The target is a lipocalin-like domain-containing protein from an Alphaproteobacteria bacterium. Its binding site is formed by β-strands and neighbouring loops, and mixes aromatic and aliphatic side chains with charged ones.

Target sequence: MGIKLEELDGRYEIRSETSDGGPYRINGDGVTEVKDGRTYRKDQNGFIWESRFSISGKDKIMLESTLDPSLADEDFFIKDNKNNLTREKVTYKGELIVREERGRLVLRGEIKHGIVTTRITMTRINA

Starting binder, a 124-residue nanobody (VHH): QVKLEESGGGSVQTGGSLRLTCAASGRNVSRNSKGWFRQAPGKEREFVSGITDGGTPDGYADSVKGRFTISRDNAKNTVDLQMNSLKPEDTAIYYCAAADWETTFLAIRYKLYWGQGTQVTVSS

Predicted complex (target, then binder):
Amino acid sequence: MGIKLEELDGRYEIRSETSDGGPYRINGDGVTEVKDGRTYRKDQNGFIWESRFSISGKDKIMLESTLDPSLADEDFFIKDNKNNLTREKVTYKGELIVREERGRLVLRGEIKHGIVTTRITMTRINA
Amino acid sequence: QVKLEESGGGSVQTGGSLRLTCAASGRNVSRNSKGWFRQAPGKEREFVSGITDGGTPDGYADSVKGRFTISRDNAKNTVDLQMNSLKPEDTAIYYCAAADWETTFLAIRYKLYWGQGTQVTVSS
Repeated sequence: MGIKLEELDGRYEIRSETSDGGPYRINGDGVTEVKDGRTYRKDQNGFIWESRFSISGKDKIMLESTLDPSLADEDFFIKDNKNNLTREKVTYKGELIVREERGRLVLRGEIKHGIVTTRITMTRINA
Repeated sequence: QVKLEESGGGSVQTGGSLRLTCAASGRNVSRNSKGWFRQAPGKEREFVSGITDGGTPDGYADSVKGRFTISRDNAKNTVDLQMNSLKPEDTAIYYCAAADWETTFLAIRYKLYWGQGTQVTVSS
């Protein structure tokens, strides 16, 4: 019996760092709400993130996160899975390991998309 | 902030070669990723090739892969695009671009700064 999707609901502190093939840079830490295995987030630059979790195994979940730059300032681009700059929607997928650490649910993993790699930790915050 | 000047454009016959050079000046010129875009008449500007601030090529459009090579000389603050086996469909204004970038969750967002462009014309 593995984790059920609704057991992921709650507020999470996100800590992550991302590389474009060189040294990792720390992303700004943030907080997000996960409800019914989904979350929506608008970052400070107007990029919209829509994320979905699904169960992929015992203590494993798949994070699928879609970034849509079409609502952001037209001056910004992202990389697709061939490392080409684009303004089109991009979907990131990666498996996270679910553990309980110090009484808190922690989701940890690495998400790769072309050369861009993100190490991510999501820690559920007590209400 | 970053000033970009392209050179090396011109006219060439099908099968020929041209080398474009982008000279960069201004703050943090060696730190920015650089790249080339092009815009053919009646079409939107499209990505051609990019190179990281460390000098590693990081992308080529499918239409130019194997024919174009991007390179960078941080001592001279230049980025070159060697274009071989040119075809009439490569005819376009070629723009040098510099990218400031920052992380955003699972991605990197790039803000592009543009040169004024250089015309490349490939005749049959």

All structures and outcomes here are computed, not measured. Residues are numbered sequentially along each chain, not by an antibody scheme. Each mutant carries one or more swaps in the binder and is compared with the baseline, the best design up to that point.

## Mutant 1: L112D

Compared with the starting baseline, the binder carrying L112D shows essentially no change in predicted affinity. In CDR3, Leu112 rests against target Phe77 and Leu85, whereas the charged aspartate finds no lasting partner. The pose shifts, and binder Thr56 gains a hydrogen bond to target Asp20, which may offset the lost packing. The swap is not kept.

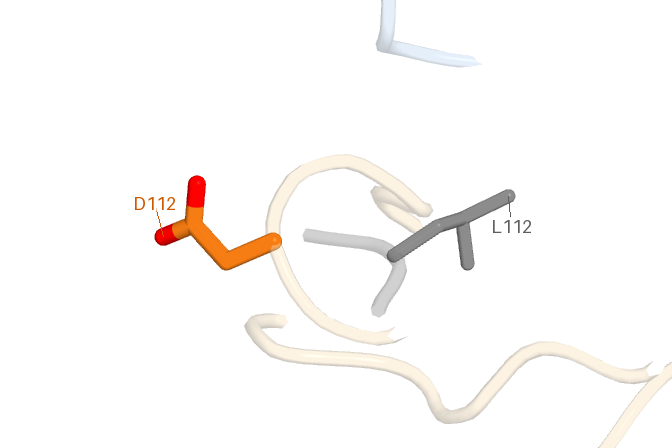
L112D, with the old binder laid onto the new pose and no target residue near enough to draw; close-ups show old side chains in gray, new ones in orange and target residues in blue. In every panel, a dashed line is a polar contact in that particular model; the text goes by what most predictions agree on, which may be fewer bonds.

## Mutant 2: T103V/L112Y

According to the prediction, T103V/L112Y binds worse than the baseline. Valine at CDR3 position 103 still touches target Thr18 and Asn27, but lacks the hydroxyl that hydrogen-bonds to Asn27. Tyr112 keeps the leucine's partners, while framework Asp62 loses its salt bridge to target Lys82. Either swap could be responsible, and both are dropped.

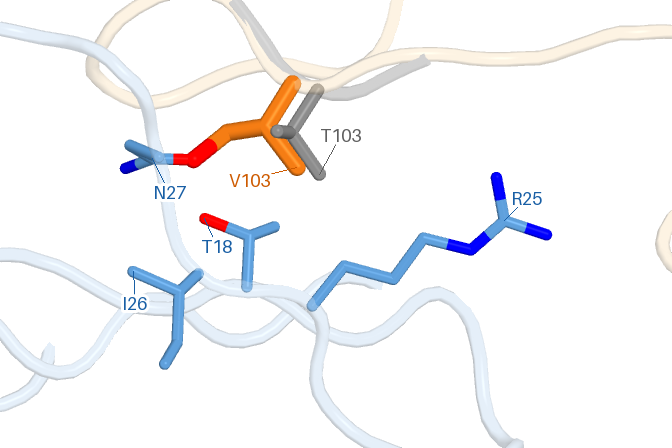
T103V beside target Thr18, Arg25, Ile26 and Asn27.

## Mutant 3: E102V/F105Y/L112R

The modelled affinity of E102V/F105Y/L112R is far lower than the baseline's. In the baseline, Glu102 only grazes target Asn45, while Phe105 lies against target Ile14, Trp49 and Ile120. Adding polar groups at both 105 and 112 may disturb hydrophobic packing, but the mutant cannot be placed reliably, so no contacts test this idea. It is discarded.

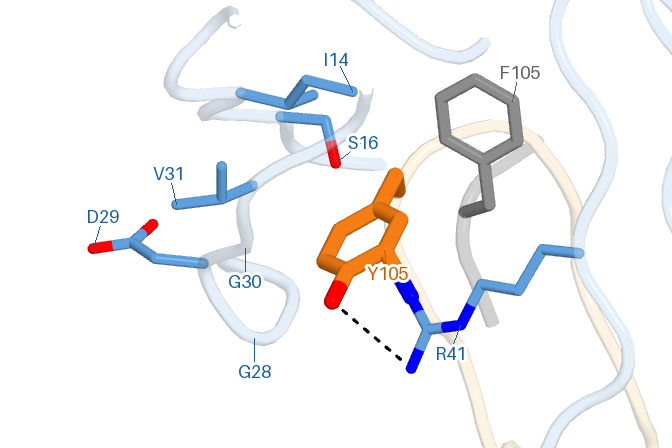
F105Y with target Ile14, Ser16, Gly28 to Val31 and Arg41.

## Mutant 4: T104D

The binder is changed by T104D, and predicted binding improves. In CDR3, Thr104 hydrogen-bonds to target Asp43 and touches Phe47. Aspartate instead forms a salt bridge with target Arg41, which plausibly outweighs the like charge of nearby Asp43. Binder Phe105 and Leu106 also rearrange their packing, so the bridge may not be the whole explanation. This mutant becomes the baseline.

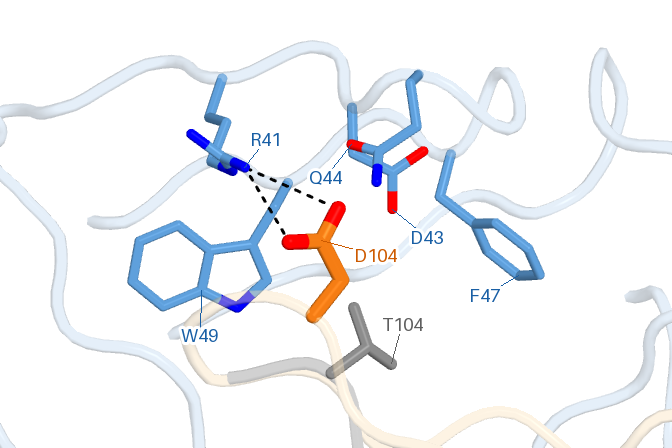
T104D among target Arg41, Asp43, Gln44, Phe47 and Trp49.

## Mutant 5: A107G

Relative to the baseline, the binder carrying A107G shows a loss of predicted affinity. The methyl group of Ala107 in CDR3 meets target Leu67, whereas glycine only brushes Trp49. Binder Tyr60 and Trp101 also lose backbone hydrogen bonds to target Asn84 and Arg25. In this setting the methyl group may help seat the loop, and alanine stays.

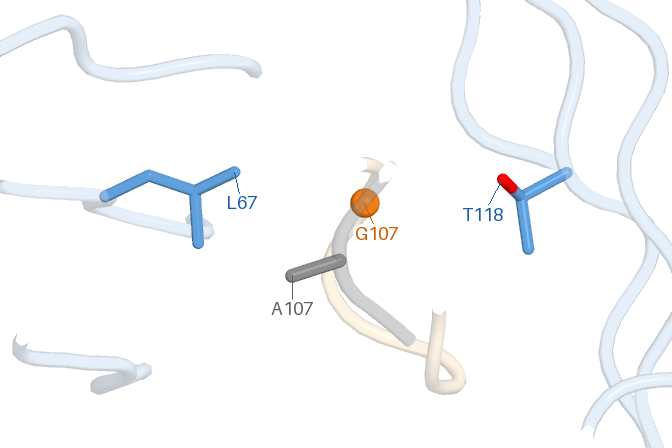
A107G near target Leu67 and Thr118.

## Mutant 6: G54R/I108V

G54R/I108V is predicted to bind better than the baseline. Gly54 in CDR2 has no stable contact, but arginine reaches a target loop, forming a salt bridge with Asp20, hydrogen-bonding to its backbone and lying against Gly22. Binder Asp58 also no longer sits close to the like charge of Asp20. In CDR3, the smaller Val108 keeps target Thr18 and gives up Val116. Charge pairing is the likelier source of the gain, though neither swap is tested alone. Both are carried forward.

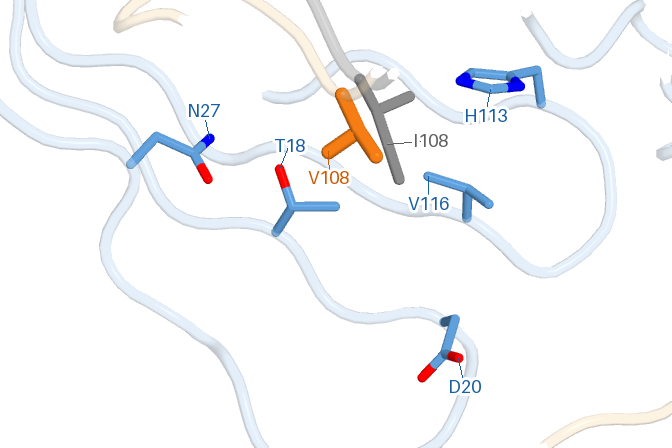
I108V with target Thr18, Asp20, Asn27, His113 and Val116.

## Mutant 7: T56I/E102L/A107G/K111R

The affinity of T56I/E102L/A107G/K111R appears higher than the baseline's in the model. Ile56 in CDR2 makes slight contact with target Ile115, where threonine had no partner. Leu102 lies on target Phe76 as glutamate did, and a nonpolar side chain may suit that ring better. Arg111 also keeps Phe76 but loses the lysine's salt bridges to target Asp73 and Asp75.

Ala107 hardly touches the target in this baseline, so glycine may now cost less than in mutant 5, or the other swaps may compensate. The contacts do not single out a cause, and all four swaps enter the baseline.

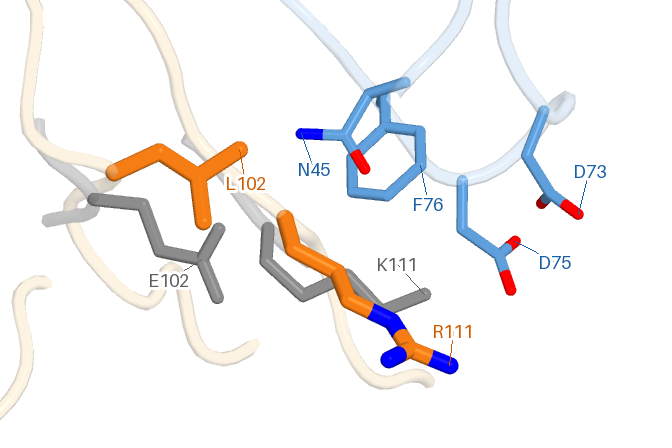
K111R and E102L with target Asn45, Asp73, Asp75 and Phe76.

## Mutant 8: A99L/W101L/F105P

With A99L/W101L/F105P, predicted binding is about unchanged. At the base of CDR3, Leu99 reaches target Leu85, which alanine does not. Leu101 loses the tryptophan's packing on target Arg25 and Asn27. Pro105 keeps the backbone hydrogen bond to target Ser16 but trades Trp49 for Ile14, Asp29 and Gly30. Binder Arg54 also loses its salt bridge. Gains and losses may cancel, and the baseline stands.

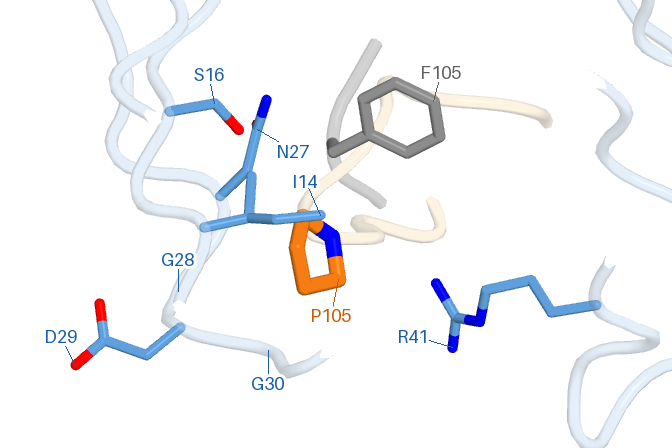
F105P with target Ile14, Ser16, Asn27 to Gly30 and Arg41.

## Mutant 9: T103D/F105P/R109L

Against the baseline, the binder carrying T103D/F105P/R109L shows a gain in predicted affinity. Asp103 replaces packing on target Asn27 with a hydrogen bond to the backbone of Gly28. Pro105 retains target Trp49 and the backbone bond to Ser16, and adds another to Asn27.

Leu109 gives up the arginine's salt bridge to target Asp43, but keeps Phe47, Trp49 and Leu67 and adds Ile78. That hydrophobic cluster plausibly suits leucine better than a charged residue, although the credit cannot be divided. All three CDR3 swaps are kept.

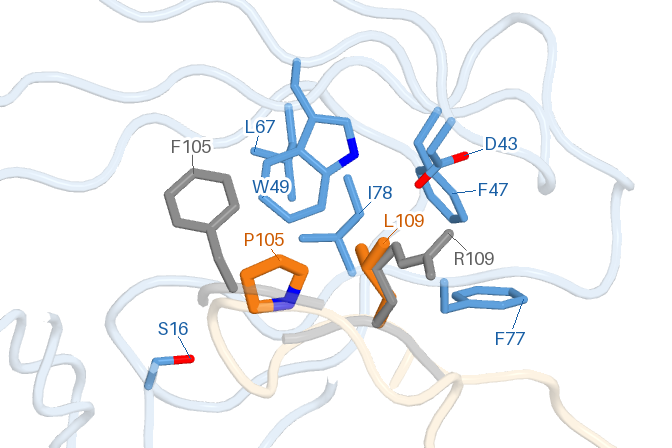
F105P and R109L with target Ser16, Asp43, Phe47, Trp49, Leu67, Phe77 and Ile78.

## Mutant 10: G55L/P57I

The prediction has G55L/P57I binding worse than the baseline. Neither original CDR2 residue holds the target steadily, and the replacements add only a faint contact between Ile57 and target Asn83. Binder Asp58 trades packing on target Ile115 for a hydrogen bond to Asn83. The contacts explain little, but glycine and proline may be shaping the loop. Both remain.

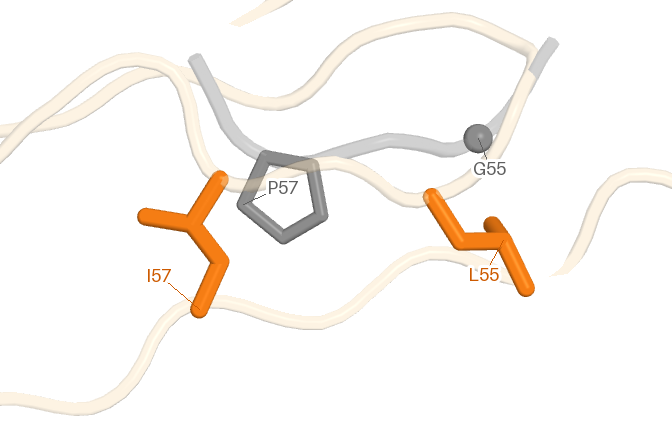
P57I and G55L, with no target residue near enough to draw.

## Mutant 11: D104F/Y110F

The computed affinity of D104F/Y110F falls below the baseline's. Asp104, by now packing on target Trp49 without its earlier salt bridge, gives way to a ring that lies against Gly30 and Arg41. Neighbouring binder Pro105 loses its backbone bonds to target Ser16 and Asn27. Phe110 preserves the tyrosine's backbone bond to target Phe77 and its packing on Lys79 and Leu85, so bulk at 104 is the likelier cause. Neither swap is kept.

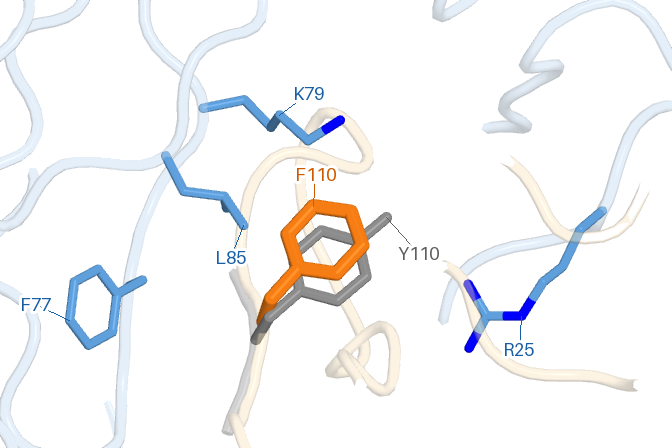
Y110F beside target Arg25, Phe77, Lys79 and Leu85.

## Mutant 12: N32L

The binder is changed by N32L, with no net effect on predicted binding. Neither asparagine nor leucine at this CDR1 position makes a persistent target contact, which fits the neutral result. Asparagine is retained.

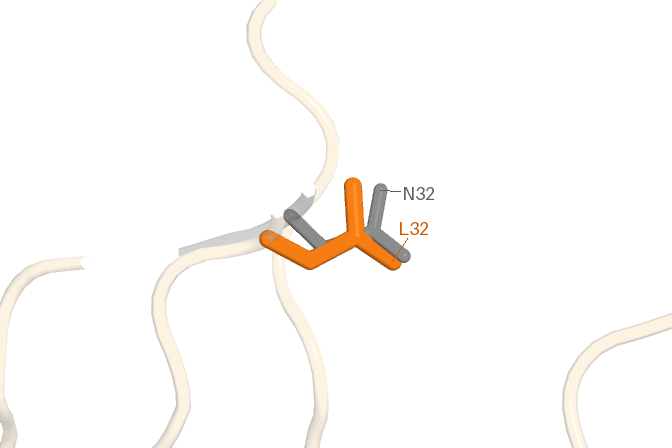
N32L, with no target residue in drawing range.

## Mutant 13: R54G/P105Q/Y110M/R111E

Compared with the baseline, the binder carrying R54G/P105Q/Y110M/R111E loses predicted affinity. Gly54 removes the salt bridge to target Asp20. Gln105 gains hydrogen bonds to target Arg41 and the backbone of Gly28 and Asp29, but loses the proline's contacts with Trp49 and Asn27. Met110 keeps the backbone bond to target Phe77 without packing on Lys79, and Glu111 stays on Phe76. The new hydrogen bonds seemingly fail to repay the losses, and the set is dropped.

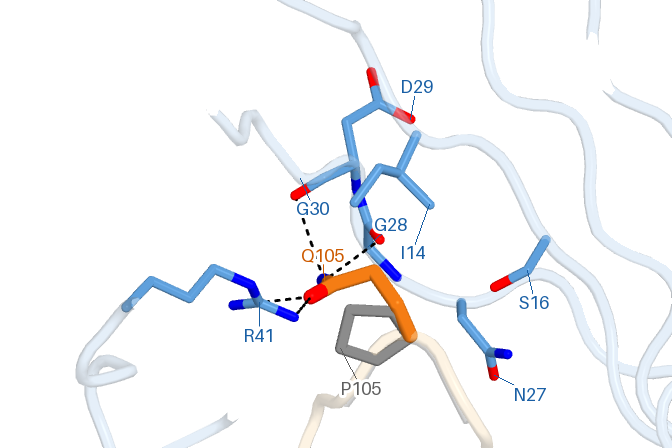
P105Q with target Ile14, Ser16, Asn27 to Gly30 and Arg41.

## Mutant 14: P57I/A99L/D100E

In the model, P57I/A99L/D100E binds worse than the baseline. None of the original residues has a stable target partner. Leu99 again reaches target Leu85, Ile57 skims Ile115, and Glu100 stays unengaged. These contacts do not account for the decline, though P57I is shared with mutant 10, hinting at a structural role for proline. The baseline is unchanged.

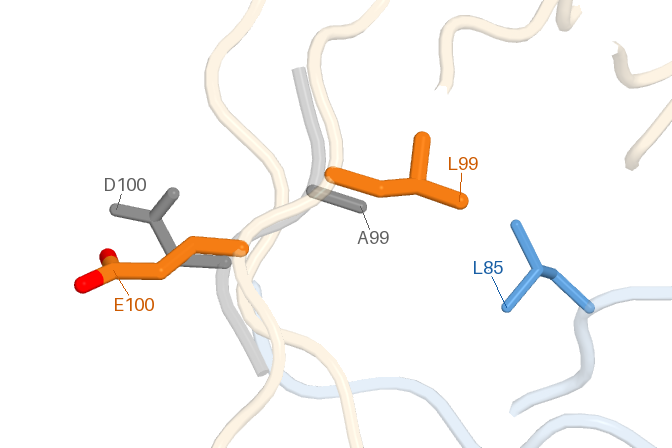
A99L and D100E with target Leu85.

## Mutant 15: W101L/L109A/L112A

The predicted affinity of W101L/L109A/L112A is lower than the baseline's. Each swap shrinks a CDR3 side chain. Leu101 keeps target Arg25 but loses Asn27, and Ala109 retains only Phe47 from its hydrophobic cluster. Ala112 keeps Phe77 and a backbone bond to Asp75 but loses Leu85. Reduced packing probably explains the result, and the swaps are discarded.

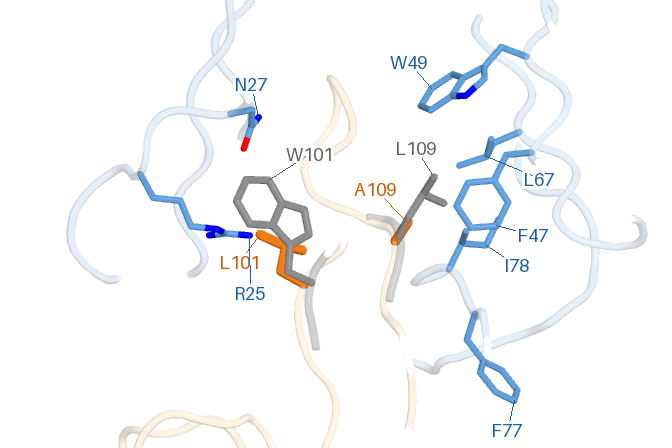
L109A and W101L with target Arg25, Asn27, Phe47, Trp49, Leu67, Phe77 and Ile78.

## The resulting design

The best design is mutant 9, which carries G54R/T56I/E102L/T103D/T104D/F105P/A107G/I108V/R109L/K111R. It is predicted to bind far better than the starting binder, with a confidently modelled interface.

Final sequence: QVKLEESGGGSVQTGGSLRLTCAASGRNVSRNSKGWFRQAPGKEREFVSGITDRGIPDGYADSVKGRFTISRDNAKNTVDLQMNSLKPEDTAIYYCAAADWLDDPLGVLYRLYWGQGTQVTVSS

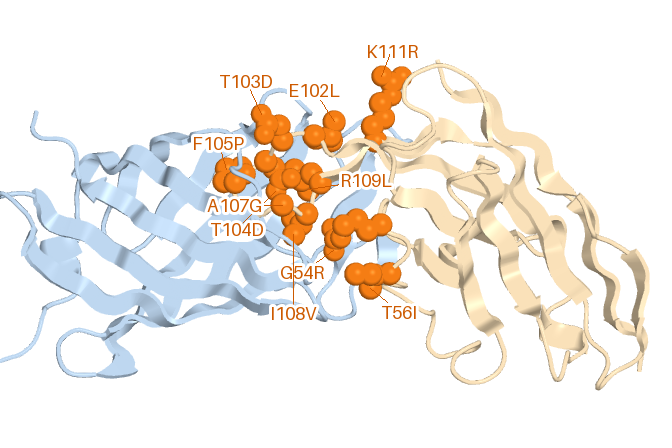
The whole final complex, with the target in pale blue, the binder in pale orange and side chains that differ from the start as orange spheres.

## What the target wants

The predictions favor an interface carried by CDR3. Binder Val108, Tyr110 and Leu112 pair backbone to backbone with target Lys79, Phe77 and Asp75. Around them, nonpolar side chains cover hydrophobic surface: Leu109 on target Phe47, Trp49, Leu67 and Ile78, Leu106 on Trp49 and Tyr92, and Leu102 on Phe76. Framework Phe37 and Phe47 of the binder join Tyr110 and Leu112 on target Leu85.

Earlier in CDR3, the models favor tryptophan at 101, aspartates at 103 and 104, and a residue at 105, here proline, that touches target Trp49 while its backbone bonds to Ser16 and Asn27. Complementary charges complete the interface, with binder Arg54, Asp58 and Asp62 facing target Asp20, Lys79 and Lys82.

The predictions argue against a bulky ring at 104, trimming 101, 109 and 112 together, and placing large hydrophobic residues at CDR2 positions 55 and 57. Glycine at 107 appears to depend on its context. Only T104D improves predicted binding in isolation, so most of these preferences rest on combined swaps.